# Side-chain edits in a minibinder against MTH_862

The target is the uncharacterized protein MTH_862 from Methanothermobacter thermautotrophicus.

Target sequence: MEKLKEFRGIKEHLGVFREAVKDAERIGFAGVPGVCTPFAQLFAYAVRDKDNIFIPNTDFSKARKLEVTEYGVELGEISPGNVDVLVLLGGLSMPGIGSDIEDVKKLVEDALEEGGELMGLCYMDMFARAGWYELLDFDCVINADIDGYVLRG

Starting binder: NAPYRFIVMVFSFFLIGILDGGGVSEAEAARRVRYAVENGSESILDEAAELLKDPDEGEAERKVLRHILLSFLRSAHKYYKKLQ

Computed backbone of the complex, before any changes:
Amino acid sequence: MEKLKEFRGIKEHLGVFREAVKDAERIGFAGVPGVCTPFAQLFAYAVRDKDNIFIPNTDFSKARKLEVTEYGVELGEISPGNVDVLVLLGGLSMPGIGSDIEDVKKLVEDALEEGGELMGLCYMDMFARAGWYELLDFDCVINADIDGYVLRG
Amino acid sequence: NAPYRFIVMVFSFFLIGILDGGGVSEAEAARRVRYAVENGSESILDEAAELLKDPDEGEAERKVLRHILLSFLRSAHKYYKKLQ
């Protein structure tokens, strides 16, 4: 993978995503429910002019529309149609929480339209740490680092 | 519990980054977010939504963003409680 650009702050983060998917009509966000859902909601909001779906883990048959309502971005009807862009959220690669790489590969085959783009959206190089750059043909990964901050319970 | 700590860290850092963009120090943003995450407090959400909203958008957009940010906070609080 080659670094294409750097960004700072959340507004630039959202802007980089908007530009990366500017030509897409239908975007699938695949992630761990609860863990990844808020990020899917925010990034789908940023591109709310498009047809956005959330795929729970790798279960494409259970994909649901991401719809802007007065109560935020909510999960709507089941909608497992193929997508121009498939966005894998970093939580999928977390040991013990995420998905098996073979299930992710099958999701890519089933969900992504021919000629479509496979994207990653993660923090702290999650996909690199999991070795997924060598296992998946990512077209683009948007990664943000976290530094100078630790929370303890 | 390492995954839970990482999840809390990511959500907290995200919220801190929004508040930090509003002119408070990073240290103060971190303190406010820590309090909110530990207690499930919504006290930062109106400000965070306004800071995240595009300047040409109105109250309807701010309310939608507030609900999205509430989802972040609730997730962070949930996993913080699992660490206790």

Every structure here is predicted, and every effect on binding is judged from those models rather than measured.

## Pro3Glu

Pro3Glu appears inconsequential for predicted binding, so the starting design remains the parent, the best design so far. In the binder's first helix, Pro3 rests against target Ile97, while glutamate leans on target Met94 instead. Trading one hydrophobic neighbour for another seems to matter little here.

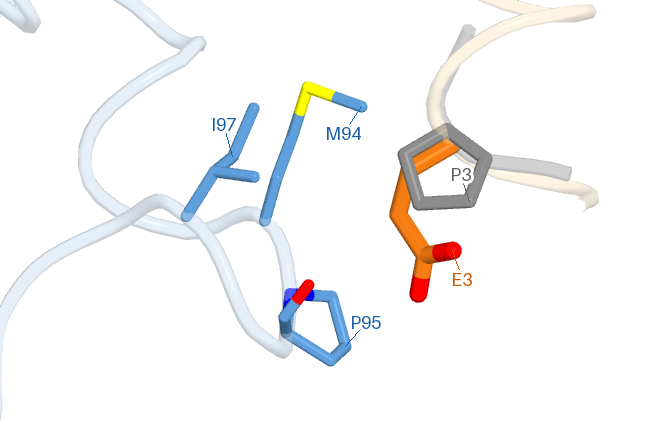
Pro3Glu beside target Met94, Pro95 and Ile97, with the old side chain gray, the new one orange and target residues blue. These views use one predicted model apiece and draw its polar contacts as dashes; the text follows the consensus of the predictions, so the two can differ.

## Phe13Leu and Ser71Leu

With Phe13Leu and Ser71Leu, predicted affinity falls far below the parent's. Position 13, in helix 1, touches target Ile146 either way. In helix 4, Leu71 keeps serine's contact with target Pro38 but cannot make its hydrogen bond to target Gln41. Losing that bond is a plausible cause, though this mutant cannot separate the two edits.

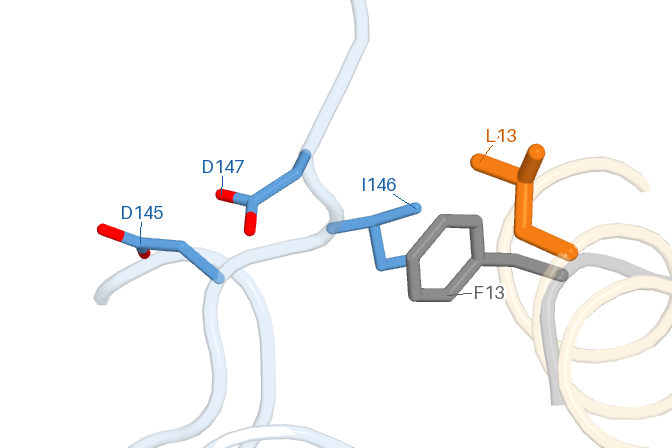
Phe13Leu with target Asp145, Ile146 and Asp147.

## Ile16Val

Ile16Val gives a binder predicted to be on par with the parent, and is not kept. Ile16 in helix 1 reaches target Tyr149, whereas valine, one carbon smaller, makes no lasting contact. That touch on the ring looks dispensable.

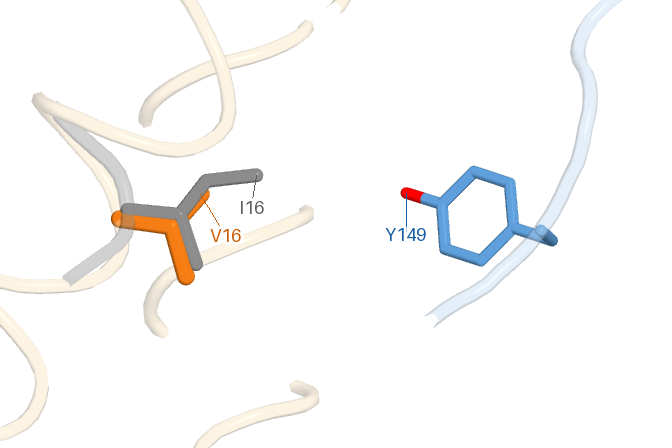
Ile16Val beside target Tyr149.

## Val64Tyr

Val64Tyr appears severely detrimental to predicted binding. Val64 in helix 4 sits among target Tyr45, Val68 and Gly72. Tyrosine keeps these neighbours and adds target Thr69 and Glu70, but helix 1 loses contacts, including binder Phe11 against target Pro38. The large ring may shift how the whole binder sits, outweighing the extra surface it covers.

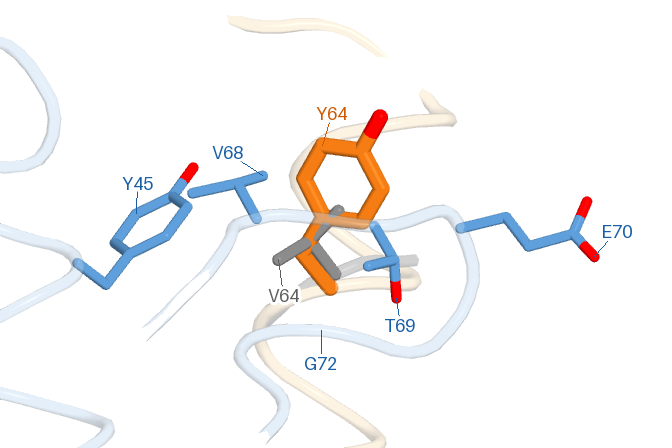
Val64Tyr among target Tyr45, Val68, Thr69, Glu70 and Gly72.

## Glu57Ile

With Glu57Ile, predicted affinity is greatly diminished versus the parent. Glu57, in the loop before helix 4, forms a salt bridge with target Arg48, which uncharged isoleucine cannot do. The charge pair probably helps anchor the loop, but the mutant's placement on the target is too uncertain to read its contacts.

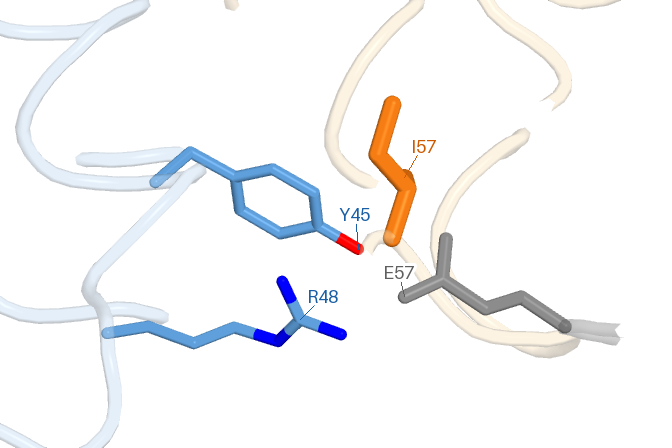
Glu57Ile near target Tyr45 and Arg48, with the old binder laid onto the new pose.

## Pro3Glu and Phe6Met

Pro3Glu with Phe6Met is expected to bind about as well as the parent, which stays. Both sit early in helix 1. Glu3 keeps proline's contact with target Ile97 and adds target Met94, while Met6 covers target Met94, Met124 and Met126 just as phenylalanine does.

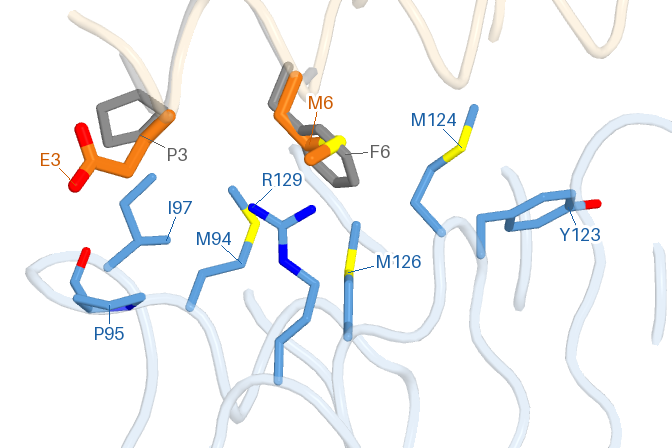
Pro3Glu and Phe6Met around target Met94, Ile97, Met124 and Met126.

## Phe6Met

Phe6Met alone appears neutral for modelled binding and is also left behind. It meets the same target methionines as the ring it replaces, despite some reshuffling along helix 1. This patch seems to accept a flexible hydrophobic chain as readily as an aromatic one.

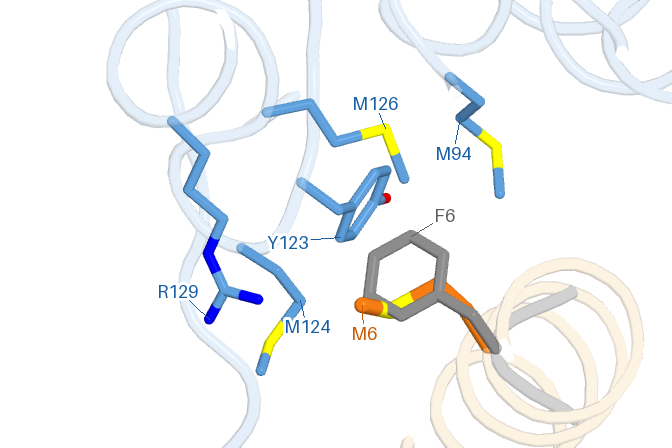
Phe6Met with target Met94, Tyr123, Met124, Met126 and Arg129.

## Val8Phe and Ala30Glu

With Val8Phe and Ala30Glu, predicted affinity is retained, and the parent stands. Val8 in helix 1 only grazes target Leu151, and phenylalanine settles against it. In helix 2, position 30 switches from target Tyr149 to that same leucine. Losses elsewhere, including binder Ser75's hydrogen bond to the backbone of target Gly34, may offset the added packing.

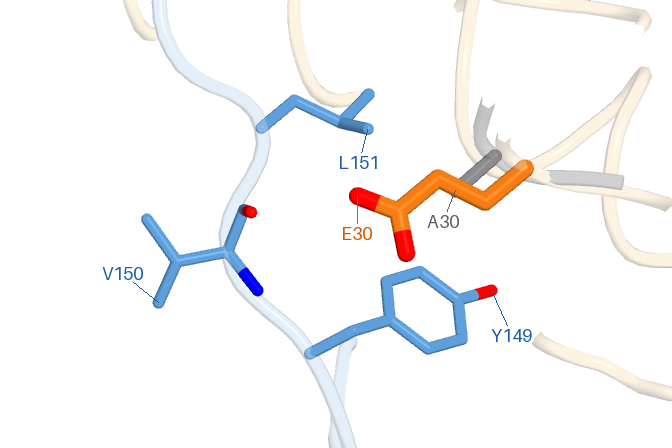
Ala30Glu beside target Tyr149, Val150 and Leu151.

## Arg34Tyr and Phe72Trp

Arg34Tyr with Phe72Trp is predicted to make a poorer binder than the parent. Arg34 in helix 2 brushes target Arg152, and tyrosine finds no stable partner. In helix 4, Trp72 keeps phenylalanine's contacts with target Pro38, Phe39 and Leu42 and adds a hydrogen bond to that proline's backbone. Binder Phe11 loses its hold on the same proline, so the bigger ring may crowd the site, though either edit could be responsible.

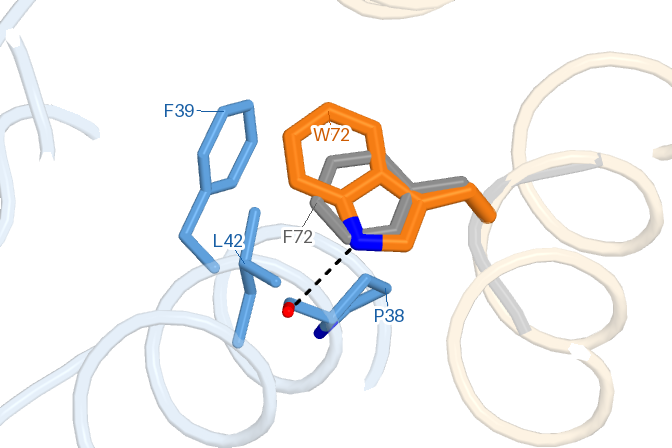
Phe72Trp against target Pro38, Phe39 and Leu42.

## Phe13Asn and Gly21Glu

With Phe13Asn and Gly21Glu, predicted affinity improves, and both helix 1 edits enter the parent. Asn13 keeps the contact with target Ile146, adds target Tyr149 and hydrogen-bonds to the backbone of target Asp147. Where Gly21 has no consistent partner, glutamate lies against target Gly9 and hydrogen-bonds to the backbone of target Ile10 and Lys11. Pairing polar side chains with available backbone groups probably helps, but neither edit can claim the gain alone.

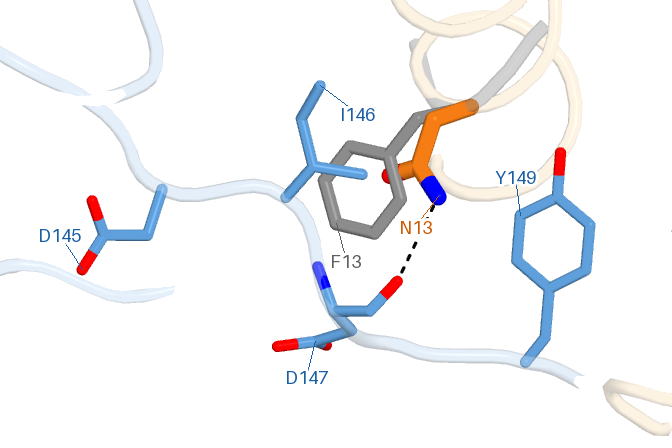
Phe13Asn with target Asp145, Ile146, Asp147 and Tyr149.

## Val64Thr

Val64Thr appears to leave predicted binding unchanged and is not adopted. Threonine stays against target Tyr45 and Gly72, gives up target Val68 and hydrogen-bonds to the backbone of target Thr69. Unlike tyrosine, it closely matches valine's shape, suggesting that size matters more than polarity here.

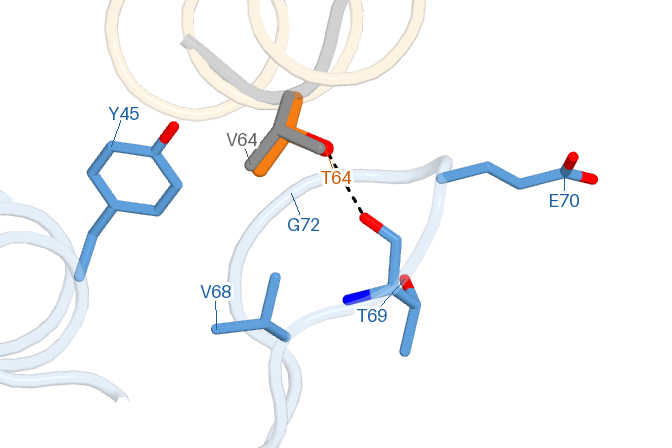
Val64Thr among target Tyr45, Val68, Thr69, Glu70 and Gly72.

## Met9Ile and Glu61Ile

Met9Ile with Glu61Ile is expected to bind more weakly than the parent. In helix 1, Met9 skims target Ile146, while Ile9 engages target Tyr149 through packing and a backbone hydrogen bond. Position 61 in helix 4 hardly reaches target Tyr45 in either form. Binder Glu21 loses its bond to the backbone of target Lys11, which may contribute, but the contacts at the edited sites do not explain the drop.

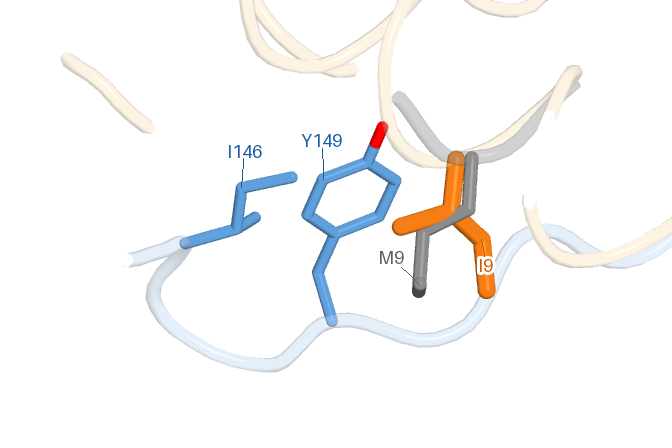
Met9Ile beside target Ile146 and Tyr149.

## Leu52Tyr and His67Val

Leu52Tyr and His67Val together appear very harmful to predicted binding. Leu52 in helix 3 lightly touches target Ile10, Lys11, Leu14 and Leu42. Tyrosine presses against the hydrophobic members of that group and makes a backbone hydrogen bond to the lysine. In helix 4, Val67 keeps histidine's neighbours, target Tyr71 and Gly72. Binder Phe11 and Phe14 lose target Pro38 and Phe39 respectively, so local gains may cost central packing. Which edit is responsible remains open.

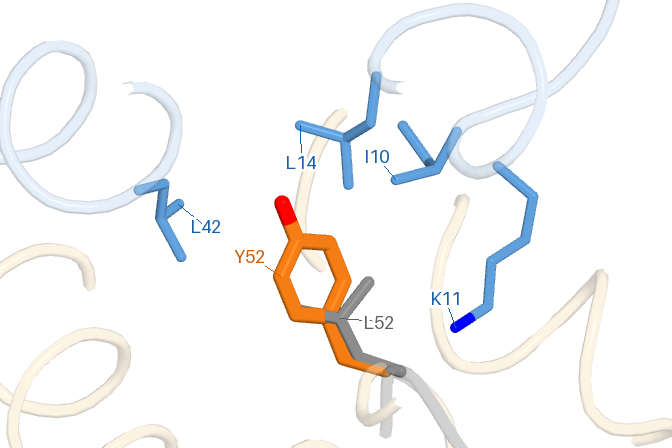
Leu52Tyr with target Ile10, Lys11, Leu14 and Leu42.

## Asn13Ile

With Asn13Ile, predicted affinity holds level, and the parent keeps asparagine. Isoleucine still touches target Ile146 but loses target Tyr149 and the bond to the backbone of target Asp147. That bond therefore seems optional, which hints that Gly21Glu matters in the earlier gain, although removing phenylalanine could also have helped.

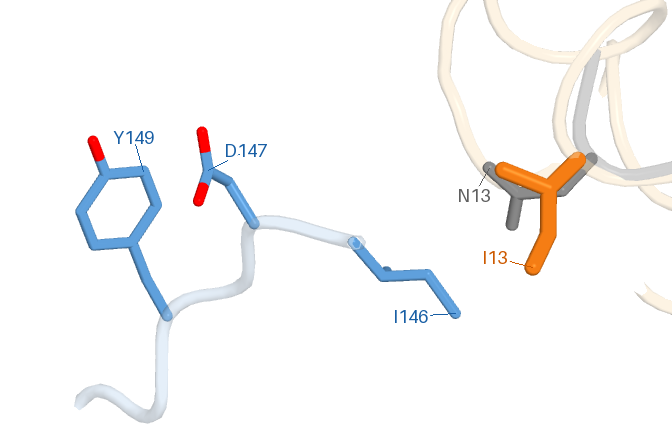
Asn13Ile beside target Ile146, Asp147 and Tyr149.

## Phe11His

Phe11His is predicted to make a better binder and joins the parent. Phe11 in helix 1 lies against target Pro38 and Phe39. Histidine keeps the latter, adds target Val35 and hydrogen-bonds to that valine's backbone. Its smaller ring probably suits the site because it can pack while also satisfying a polar backbone group.

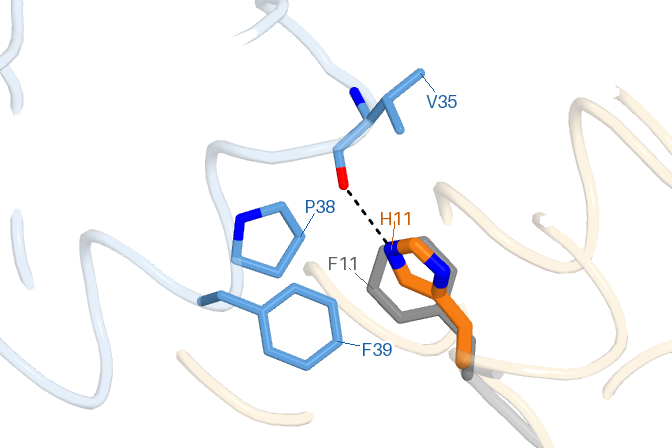
Phe11His with target Val35, Pro38 and Phe39.

## Arg34Trp

Arg34Trp appears inconsequential for computed binding and is not carried forward. Tryptophan turns arginine's glancing contact with target Leu151 into fuller packing, while binder Lys53 loses its backbone hydrogen bond to target Lys11. Once again, covering this leucine brings no evident benefit.

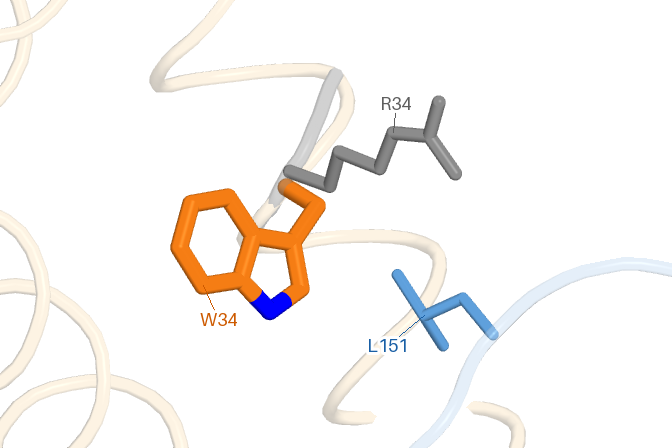
Arg34Trp beside target Leu151.

## Ser75Val

With Ser75Val, predicted affinity improves slightly, and the mutant becomes the parent. Ser75 in helix 4 hydrogen-bonds to the backbone of target Gly34, whereas valine rests on target Pro38. A nonpolar contact with the proline ring may be worth a little more than a bond for which water competes.

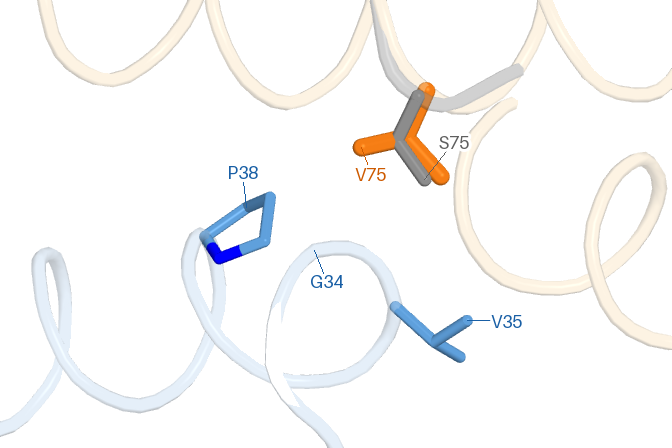
Ser75Val with target Gly34, Val35 and Pro38.

## Ala27Leu and Ala30Trp

Ala27Leu with Ala30Trp is modelled as on par with the parent, so neither helix 2 edit is kept. Leu27 reaches target Leu151, which alanine does not, and Trp30 adds a hydrogen bond to the existing contact with target Tyr149. Helix 1 loses some packing, including binder His11 on target Val35, perhaps cancelling those gains.

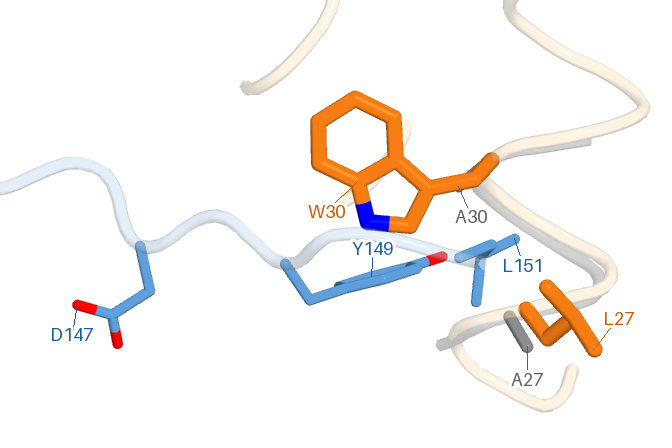
Ala27Leu and Ala30Trp near target Asp147, Tyr149 and Leu151.

## The final design

The best design carries Phe11His, Phe13Asn, Gly21Glu and Ser75Val, and its predicted binding is far better than the starting design's.

Final binder: NAPYRFIVMVHSNFLIGILDEGGVSEAEAARRVRYAVENGSESILDEAAELLKDPDEGEAERKVLRHILLSFLRVAHKYYKKLQ

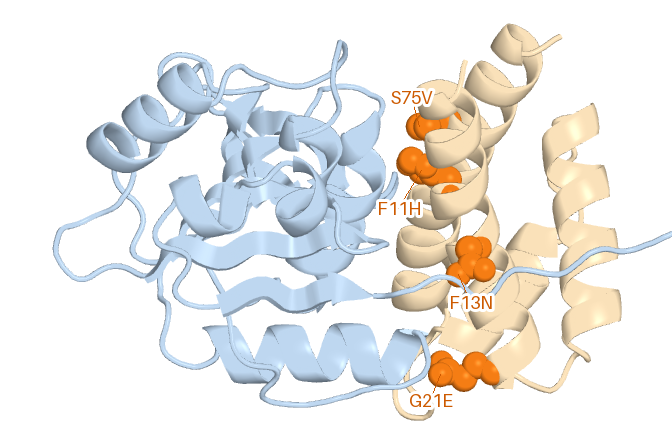
The final complex, with the target pale blue, the binder pale orange and side chains that differ from the start as orange spheres.

## What this target wants from a binder

The predictions favor a largely hydrophobic interface carried by helices 1 and 4. Binder Val10, Phe14, Ile68 and Phe72 cover the surface around target Phe39 and Leu42, and position 6 can meet the target's methionines with either phenylalanine or methionine. Binder position 64 suits a compact valine or threonine, position 75 slightly prefers valine to serine, and position 13 accepts asparagine or isoleucine.

They also favor polar groups with specific partners: binder His11 for the backbone of target Val35, and binder Glu57 for target Arg48. Binder Glu21 at the backbone of target Ile10 and Lys11, and binder Ser71 at target Gln41, look worth keeping too, though that evidence comes from paired edits.

The models argue against a bulky ring at binder position 64 or a hydrophobic replacement at 57 and, less certainly, against larger side chains at 52, 71 and 72. Extra packing on target Tyr149 and Leu151 brings no predicted gain in these mutants, so a new contact is best weighed against what it displaces.